# A nanobody against the helices of a Luteibacter protein

A glutamate projects from a helix of the target, a tetratricopeptide repeat-containing protein from an unclassified Luteibacter, with a valine one turn before it and a serine one turn after. A second helix adds hydrophobic and charged side chains to this binding site.

Target sequence: MSTEPFVIDALRAISHDTIALVRLFEAGNYEDAAHCARRIVTLAHDARLMRVWSAAIVVQTTLARDDRAMPHPVDAGVVGLVEEVERASAALDSDSPGDDGPSPLHRESDLHITSF

Starting nanobody: QVQLVETGGGLVQAGGSLRLSCAASGRTLSILAMAWFRQAPGTEREFVALIFRGGRTKYADSVKGRFVISRDNDKNMAYLQMNSLKSEDTAIYYCGAATNFEVFFGVSPSTMDYWGQGTQVTVSS

A model of the two together, with the target as the first chain:
Amino acid sequence: MSTEPFVIDALRAISHDTIALVRLFEAGNYEDAAHCARRIVTLAHDARLMRVWSAAIVVQTTLARDDRAMPHPVDAGVVGLVEEVERASAALDSDSPGDDGPSPLHRESDLHITSF
Amino acid sequence: QVQLVETGGGLVQAGGSLRLSCAASGRTLSILAMAWFRQAPGTEREFVALIFRGGRTKYADSVKGRFVISRDNDKNMAYLQMNSLKSEDTAIYYCGAATNFEVFFGVSPSTMDYWGQGTQVTVSS
Repeated sequence: MSTEPFVIDALRAISHDTIALVRLFEAGNYEDAAHCARRIVTLAHDARLMRVWSAAIVVQTTLARDDRAMPHPVDAGVVGLVEEVERASAALDSDSPGDDGPSPLHRESDLHITSF
Repeated sequence: QVQLVETGGGLVQAGGSLRLSCAASGRTLSILAMAWFRQAPGTEREFVALIFRGGRTKYADSVKGRFVISRDNDKNMAYLQMNSLKSEDTAIYYCGAATNFEVFFGVSPSTMDYWGQGTQVTVSS
């Protein structure tokens, strides 16, 4: 219950457009894939899903260039967008008993955040 | 359109180990998660383990600590390493693939869009 309903609705819409983007990309329809990316950019911005927003911008920019060769057969931008959508959706799973990340942060709890 | 083929089932003694493999083909970039379910005679299909494309995992309580799901994105494979097998693990094991956002909000047989034909695992004493 910690996630706002409108963020949940945004994630559902973003997920639908991401699946559509992937299918269009695999089919070589890069123009329509770019339309999907544009919608995801807007939805993510409005929901303040900034990592998703940033990943969607990369995809949108890459697909919109008219003077470049098409991306490599493995497109890290599209994969990256899928992974960021998946990461954002994990916040909806309030208990995840089997997915402890093996990321041992040593003791510098002070580090990068300045609080008031 | 996604096709799934399970391999690795068989007969194993209690306490033994077995590794299941699931190969996905077709439009595999649309796969958001791959999962294993199992069904013993006279029971409903039961969740075992799931792995999302990004590597996050979920397990049923009955297998936690004994089973490990993993994936190889380059080969479009998911694996289920089953250790310390018990007679109650005897079942047909099904690989499932979710290509729909519902899997982000909950895992059940209804959130899988594609299924393999299943592979039999039999644990004898």

Every structure and every change in binding described here is calculated by a model, with nothing measured. Numbering runs sequentially along each chain and follows no antibody scheme. Mutations are always in the nanobody, and each variant is built from and compared with the incumbent, the best design so far.

## CDR1 and CDR3

What does T28I do in CDR1?

Prediction: The modelled interface is about as good as before, so the starting design remains the incumbent. Threonine only grazes target E26, and isoleucine does the same in a shifted pose. Trading a hydroxyl for more hydrocarbon probably matters little with so little contact.

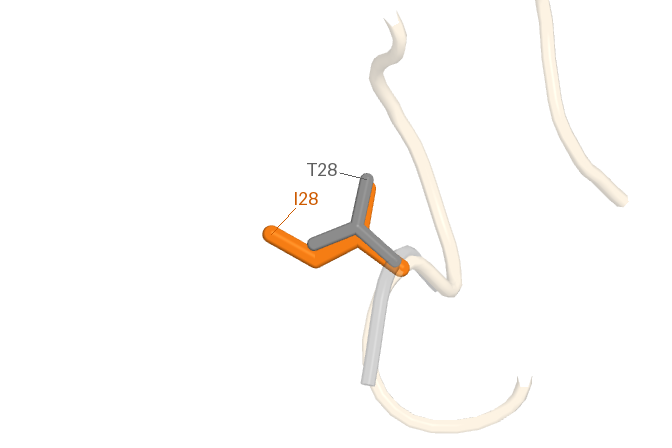
T28I, with the old binder laid onto the new pose and no target residue near enough to draw; close-ups show old side chains in gray, new ones in orange and target residues in blue. The close-ups each come from a single predicted structure, whose polar contacts are dashed; only those that persist from model to model count as bonds in the text.

What happens next door with L29G?

Prediction: The mutation is expected to hurt, and L29 stays. Leucine rests against target E26 and hydrogen-bonds to it through the backbone, whereas the glycine variant cannot be placed reliably. Removing the side chain may both sacrifice packing and loosen the loop.

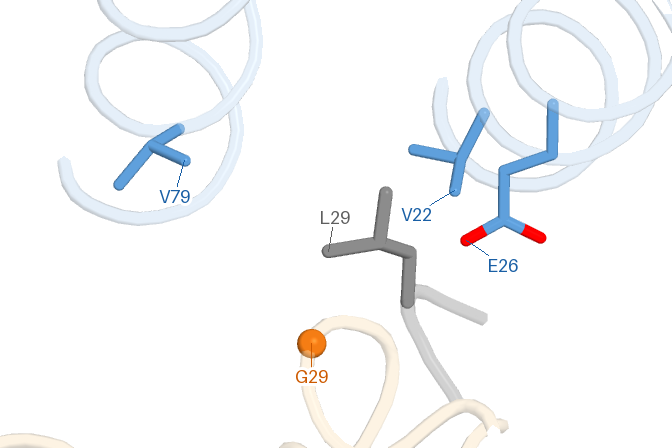
L29G beside target V22, E26 and V79.

How does F105I fare in CDR3?

Prediction: The predicted effect is neutral, and F105 is kept. The phenylalanine lies against target I8, R12 and L92, while the smaller isoleucine only brushes R12. The pose shifts, and binder F104 loses contact with target S15. The contacts do not explain why these losses cost so little.

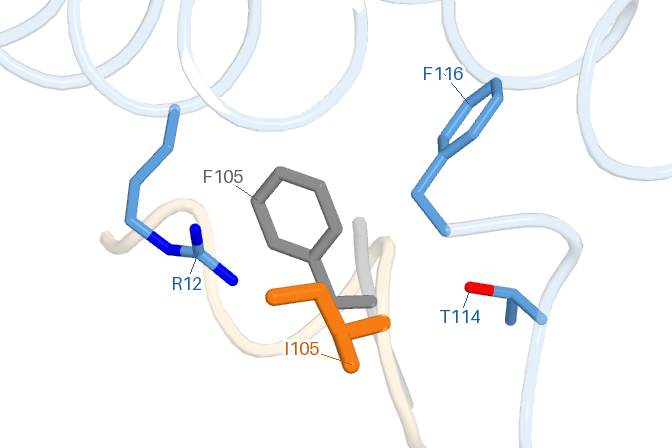
F105I with target R12, T114 and F116, the old binder laid onto the new pose.

And L29F, back in CDR1?

Prediction: This variant is predicted to bind worse and is dropped. Leucine's packing and backbone bond with target E26 give way to an uncertain pose. Since glycine also does worse, the position seems to suit a medium-sized aliphatic side chain better than either a gap or a rigid ring.

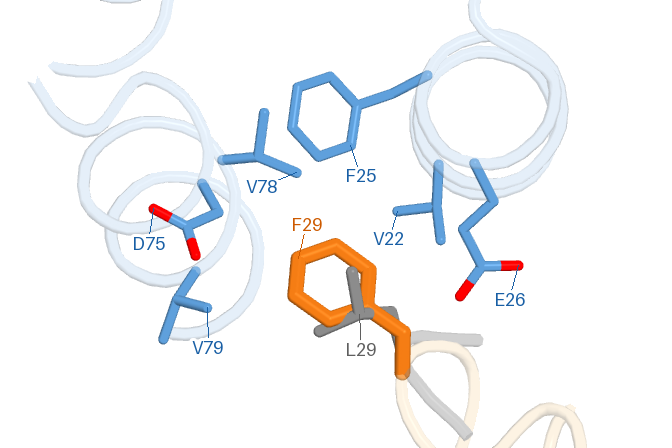
L29F among target V22, F25, E26, V78 and V79.

## CDR2 and the CDR3 aromatics

What comes of R53L in CDR2?

Prediction: The modelled interface improves, and this variant becomes the incumbent. Both side chains contact target V82, but leucine plausibly suits the valine better, offering hydrocarbon without a charge to accommodate.

The pose also shifts. Binder R56 gives up its salt bridge to target D93 and settles against target E86. Binder F101 reaches target I19, and binder F105 exchanges target L92 for S89.

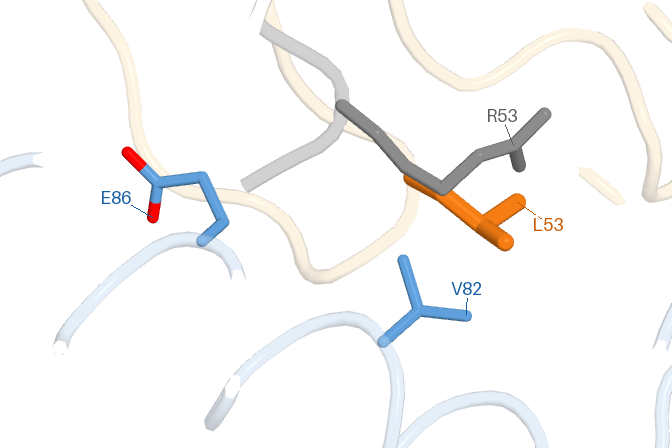
R53L beside target V82 and E86.

Does F101Y in CDR3 change anything?

Prediction: Modelled binding holds roughly steady, so the incumbent keeps F101. Phenylalanine touches target S15 and I19, while tyrosine, in a shifted pose, touches S15 and H16. The added hydroxyl finds no hydrogen-bond partner on the target, which may be why it brings no gain here.

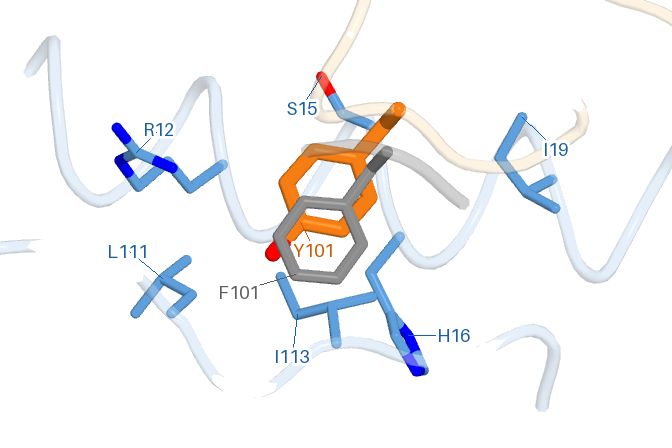
F101Y with target R12, S15, H16 and I19.

What about F104L, further along CDR3?

Prediction: The predicted effect is negative, and F104 stays. Its ring spans both helices, contacting target S15, V82, V85 and E86, but the leucine variant has no dependable pose. In this arrangement of the loops, the smaller side chain may be unable to bridge that space.

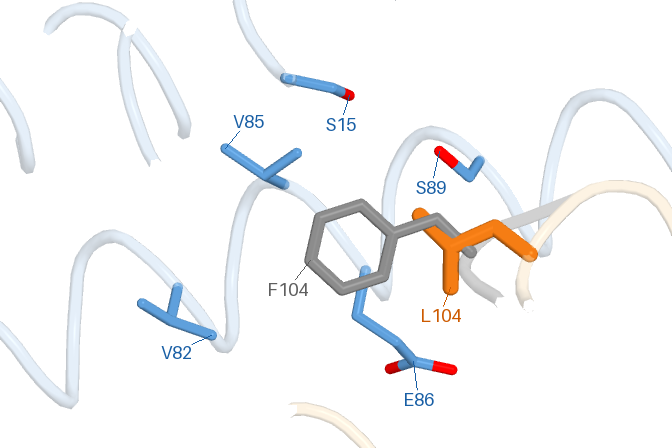
F104L among target S15, V82, V85, E86 and S89.

## Across the loops

How do L29P, G54Q, R56N and T99E work together?

Prediction: The modelled interface deteriorates sharply, and the set is discarded. In the incumbent, binder L29 nestles against target F25, E26 and V78, and binder G54 skims target V79 and E83. Binder R56 forms salt bridges with target E86 and D100, while the backbone of binder T99 bonds to target R23.

The variant's placement is uncertain. Proline lacks a backbone NH and asparagine cannot form a salt bridge, but no single mutation can be blamed.

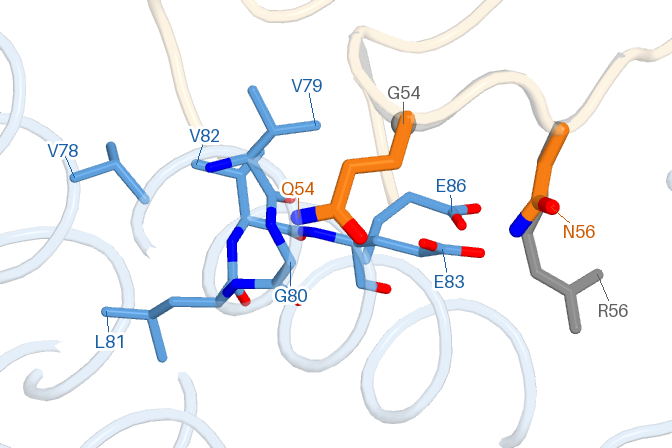
R56N and G54Q near target V79, V82, E83 and E86, the variant laid onto the earlier design's pose.

What follows from Y59N, F101Y, E102Q and F104N?

Prediction: This combination is predicted to bind far worse, leaving the incumbent in place. Binder Y59 has only a glancing contact with target D99, but binder E102 forms a salt bridge with target R12, and both phenylalanines pack against the helices. No trustworthy pose emerges for the variant. Neutralizing E102 and putting a small polar amide at 104 are plausible causes, though neither is isolated.

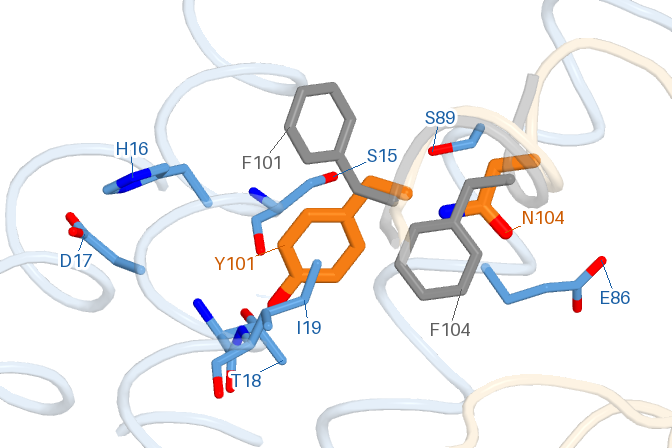
F101Y and F104N near target S15, I19, E86 and S89, the variant laid onto the earlier design's pose.

Where do S30N, G54K, R56Y and F101L lead?

Prediction: They are expected to hurt badly, and none is kept. The model cannot settle on a pose. At stake are the backbone bond from binder S30 to target E26, the salt bridges of binder R56 and the contact of binder F101 with target S15 and I19. Lysine could pair with target E83, which binder G54 skims, but it could also strain the CDR2 turn.

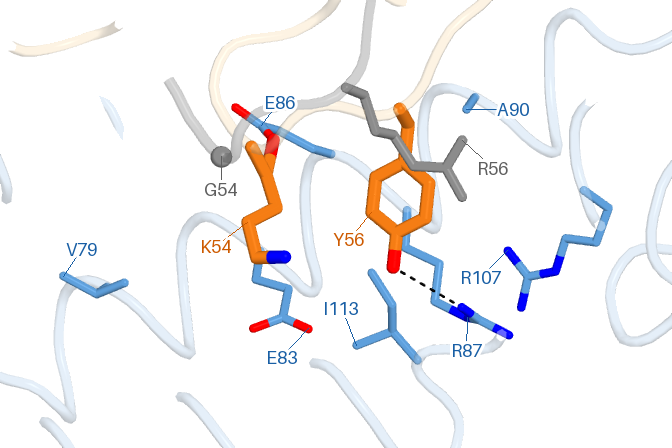
R56Y and G54K near target V79, E83, E86, R87 and A90.

What is the effect of L53R, R56N, F101L and F104L?

Prediction: The predicted effect is strongly negative, so the incumbent stands. The set takes leucine away from target V82, removes the charge that pairs with target E86 and D100, and shrinks both rings beside target S15. The resulting pose is unreliable. Earlier variants argue against R53 and L104 in this background, but each mutation's share is unknown.

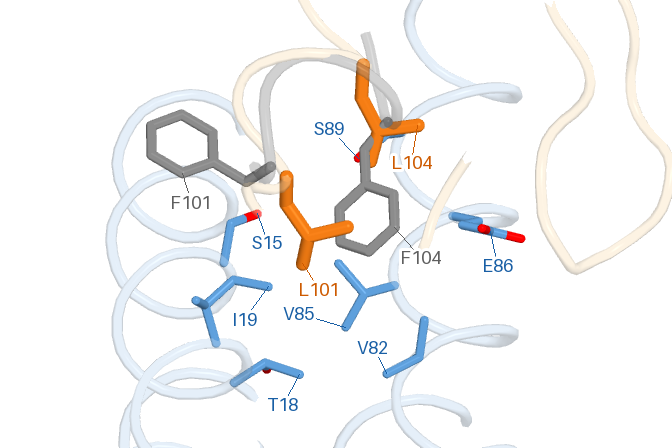
F101L and F104L among target S15, I19, V82, V85 and E86.

And the combination of L32P, R56H, F101Y and F104L?

Prediction: The modelled interface improves greatly, and all four mutations pass into a new incumbent. Binder P32 keeps leucine's contact with target I19 and may stiffen CDR1. In a shifted pose, binder H56 trades arginine's salt bridges for a backbone hydrogen bond to target E86, and the backbone at binder L53 and G54 bonds to that glutamate too.

Binder Y101 retains target S15 and I19 while hydrogen-bonding to E86, and the smaller binder L104 sits against target E86 and S89. Binder S30 gains a backbone bond to target R23. Meanwhile, binder L29 loses target F25 and its bond to E26, and binder F105 leaves target S89.

On their own, F101Y is neutral and F104L is predicted to hurt, so their value appears to depend on context. The gain may come from surrounding the E86 carboxylate with hydrogen-bond donors, but it belongs to the set as a whole.

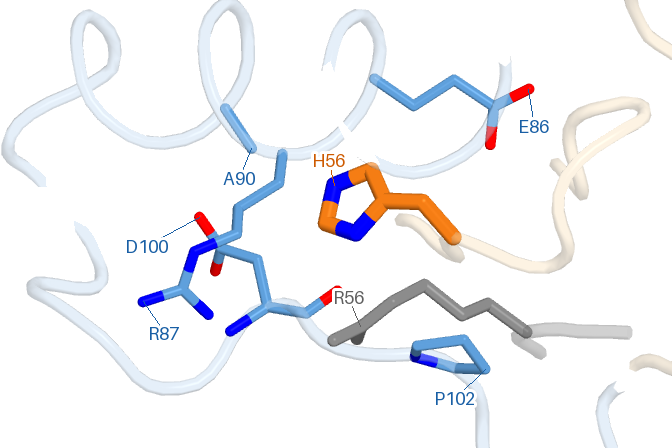
R56H with target E86, R87, A90 and D100.

## The CDR2 turn and its surroundings

What do L53R, Y101F, L104F and M112I do to this incumbent?

Prediction: The variant is predicted to bind much worse and is set aside. Binder R53 only grazes target V82 and E86, lacking leucine's packing and backbone bond. Binder F101 still packs well but has no hydroxyl for E86, while binder F104 adds contact with target A90. Position 112 makes no lasting contact either way.

As the pose shifts, binder S30 loses its bonds to target R23 and E26, and binder T99 its bond to R23. The extra ring contacts apparently cannot make up for the lost hydrogen bonds.

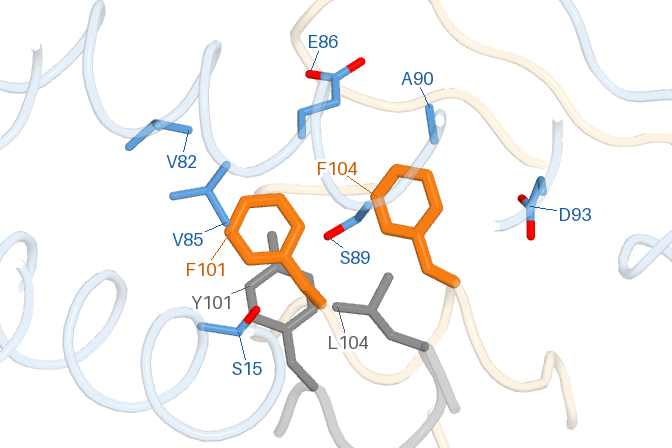
Y101F and L104F with target S15, V85, E86, S89 and A90.

How does the nanobody respond to L53V, G54D, G55D and F105M?

Prediction: Its modelled interface deteriorates severely, and the incumbent is unchanged. Binder residues 53 to 55 all offer backbone hydrogen bonds to target E86, with L53 also covering target V82, and binder F105 leans on target L11 and R12. The variant yields no credible pose. Aspartates could repel E86 and distort a glycine-rich turn, although the other mutations may contribute.

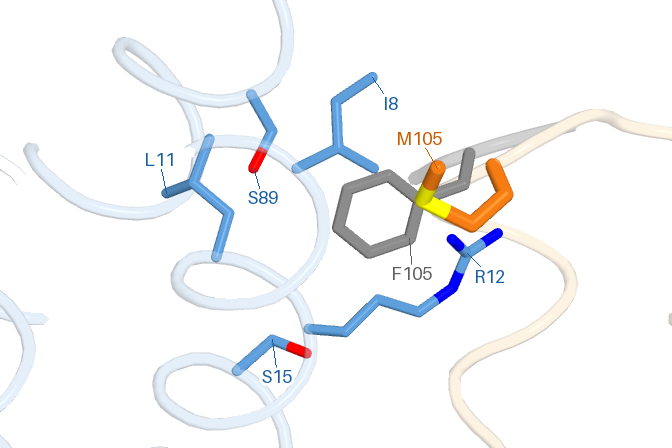
F105M near target I8, L11 and R12, the variant laid onto the earlier design's pose.

What results from I31L, N100A, Y101F and M112I?

Prediction: The predicted effect is again strongly negative, and the set is rejected. Of these binder residues, only Y101 steadily contacts the target, at S15, I19 and E86. With the variant's pose unresolved, the missing hydroxyl bond to E86 is one suspect. The other mutations could also act indirectly by reshaping the loops.

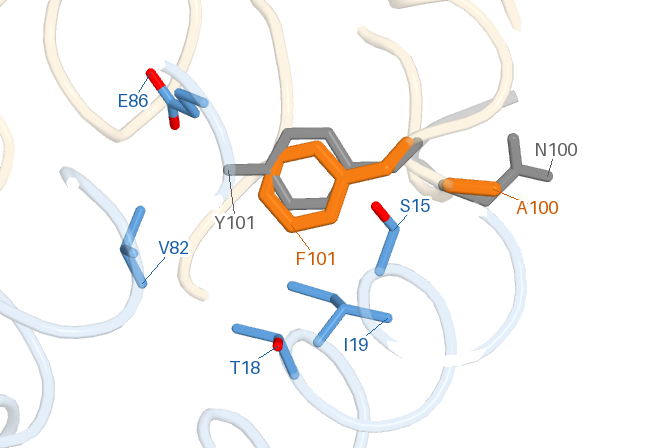
Y101F and N100A near target S15, I19, V82 and E86.

What does T28I do in the present background?

Prediction: It is expected to make no real difference, and T28 stays. Neither threonine nor isoleucine maintains contact with the target, which fits a position at the margin of the interface.

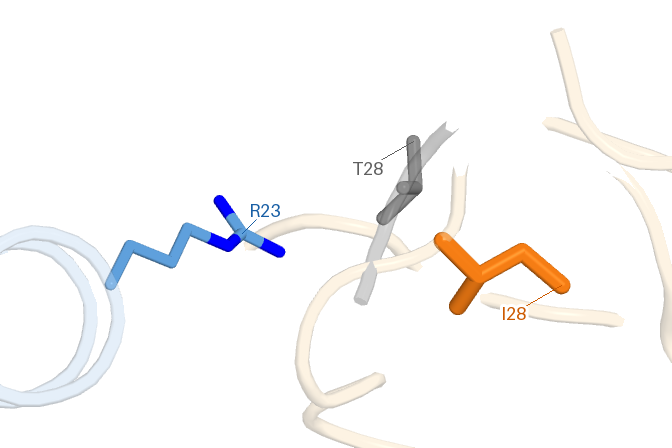
T28I near target R23.

What happens with L53R alone?

Prediction: This single mutation is predicted to bind far worse, so L53 is retained. Leucine covers target V82 and bonds to target E86 through its backbone, whereas arginine holds no steady contact and the nanobody adopts a different pose. Even with acidic residues nearby, this spot seems to favor a compact hydrophobic side chain over a positive charge.

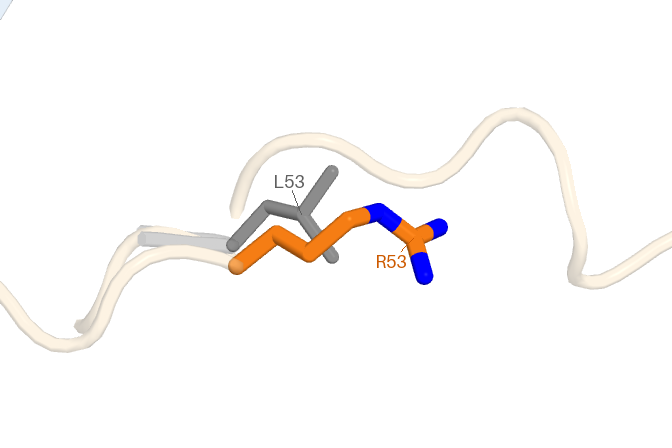
L53R, the old binder laid onto the new pose, with no target residue near enough to draw.

## What this target wants from a binder

The best design carries L32P, R53L, R56H, F101Y and F104L. It is predicted to bind far better than the start, with a confidently modelled interface.

Final nanobody: QVQLVETGGGLVQAGGSLRLSCAASGRTLSIPAMAWFRQAPGTEREFVALIFLGGHTKYADSVKGRFVISRDNDKNMAYLQMNSLKSEDTAIYYCGAATNYEVLFGVSPSTMDYWGQGTQVTVSS

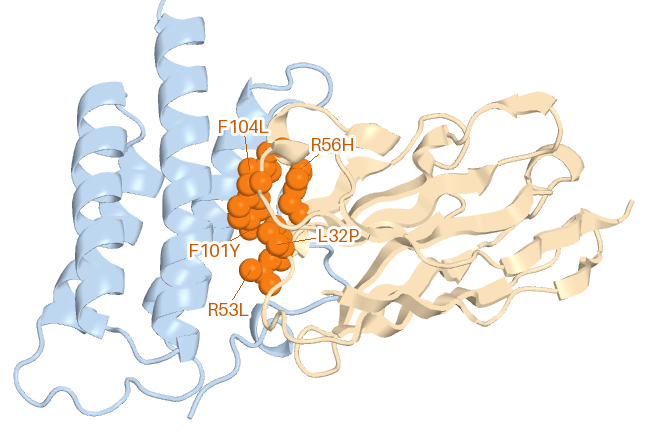
The whole final complex, with the target in pale blue, the binder in pale orange and side chains that differ from the start as orange spheres.

The predictions favor surrounding target E86 with hydrogen bonds from the binder's backbone at 53 to 56 and the hydroxyl of binder Y101, with binder F52 and L104 packed alongside. Leucine at binder position 53, against target V82, is the best-supported single choice. P32, H56, Y101 and L104 are supported only as a group.

On the other helix, the favored design places binder P32 and Y101 against target I19, binder L29 against target E26 and an acidic binder E102 opposite target R12. Binder S30 and T99 secure target R23 through their backbones. Position 28 tolerates isoleucine, as does 105 in the starting design.

The predictions argue against arginine at 53 and, in the starting design, against glycine or phenylalanine at 29 and F104L on its own. More tentatively, since the evidence comes from combinations, they discourage replacing the glycines at 54 and 55 or removing the Y101 hydroxyl once it reaches target E86.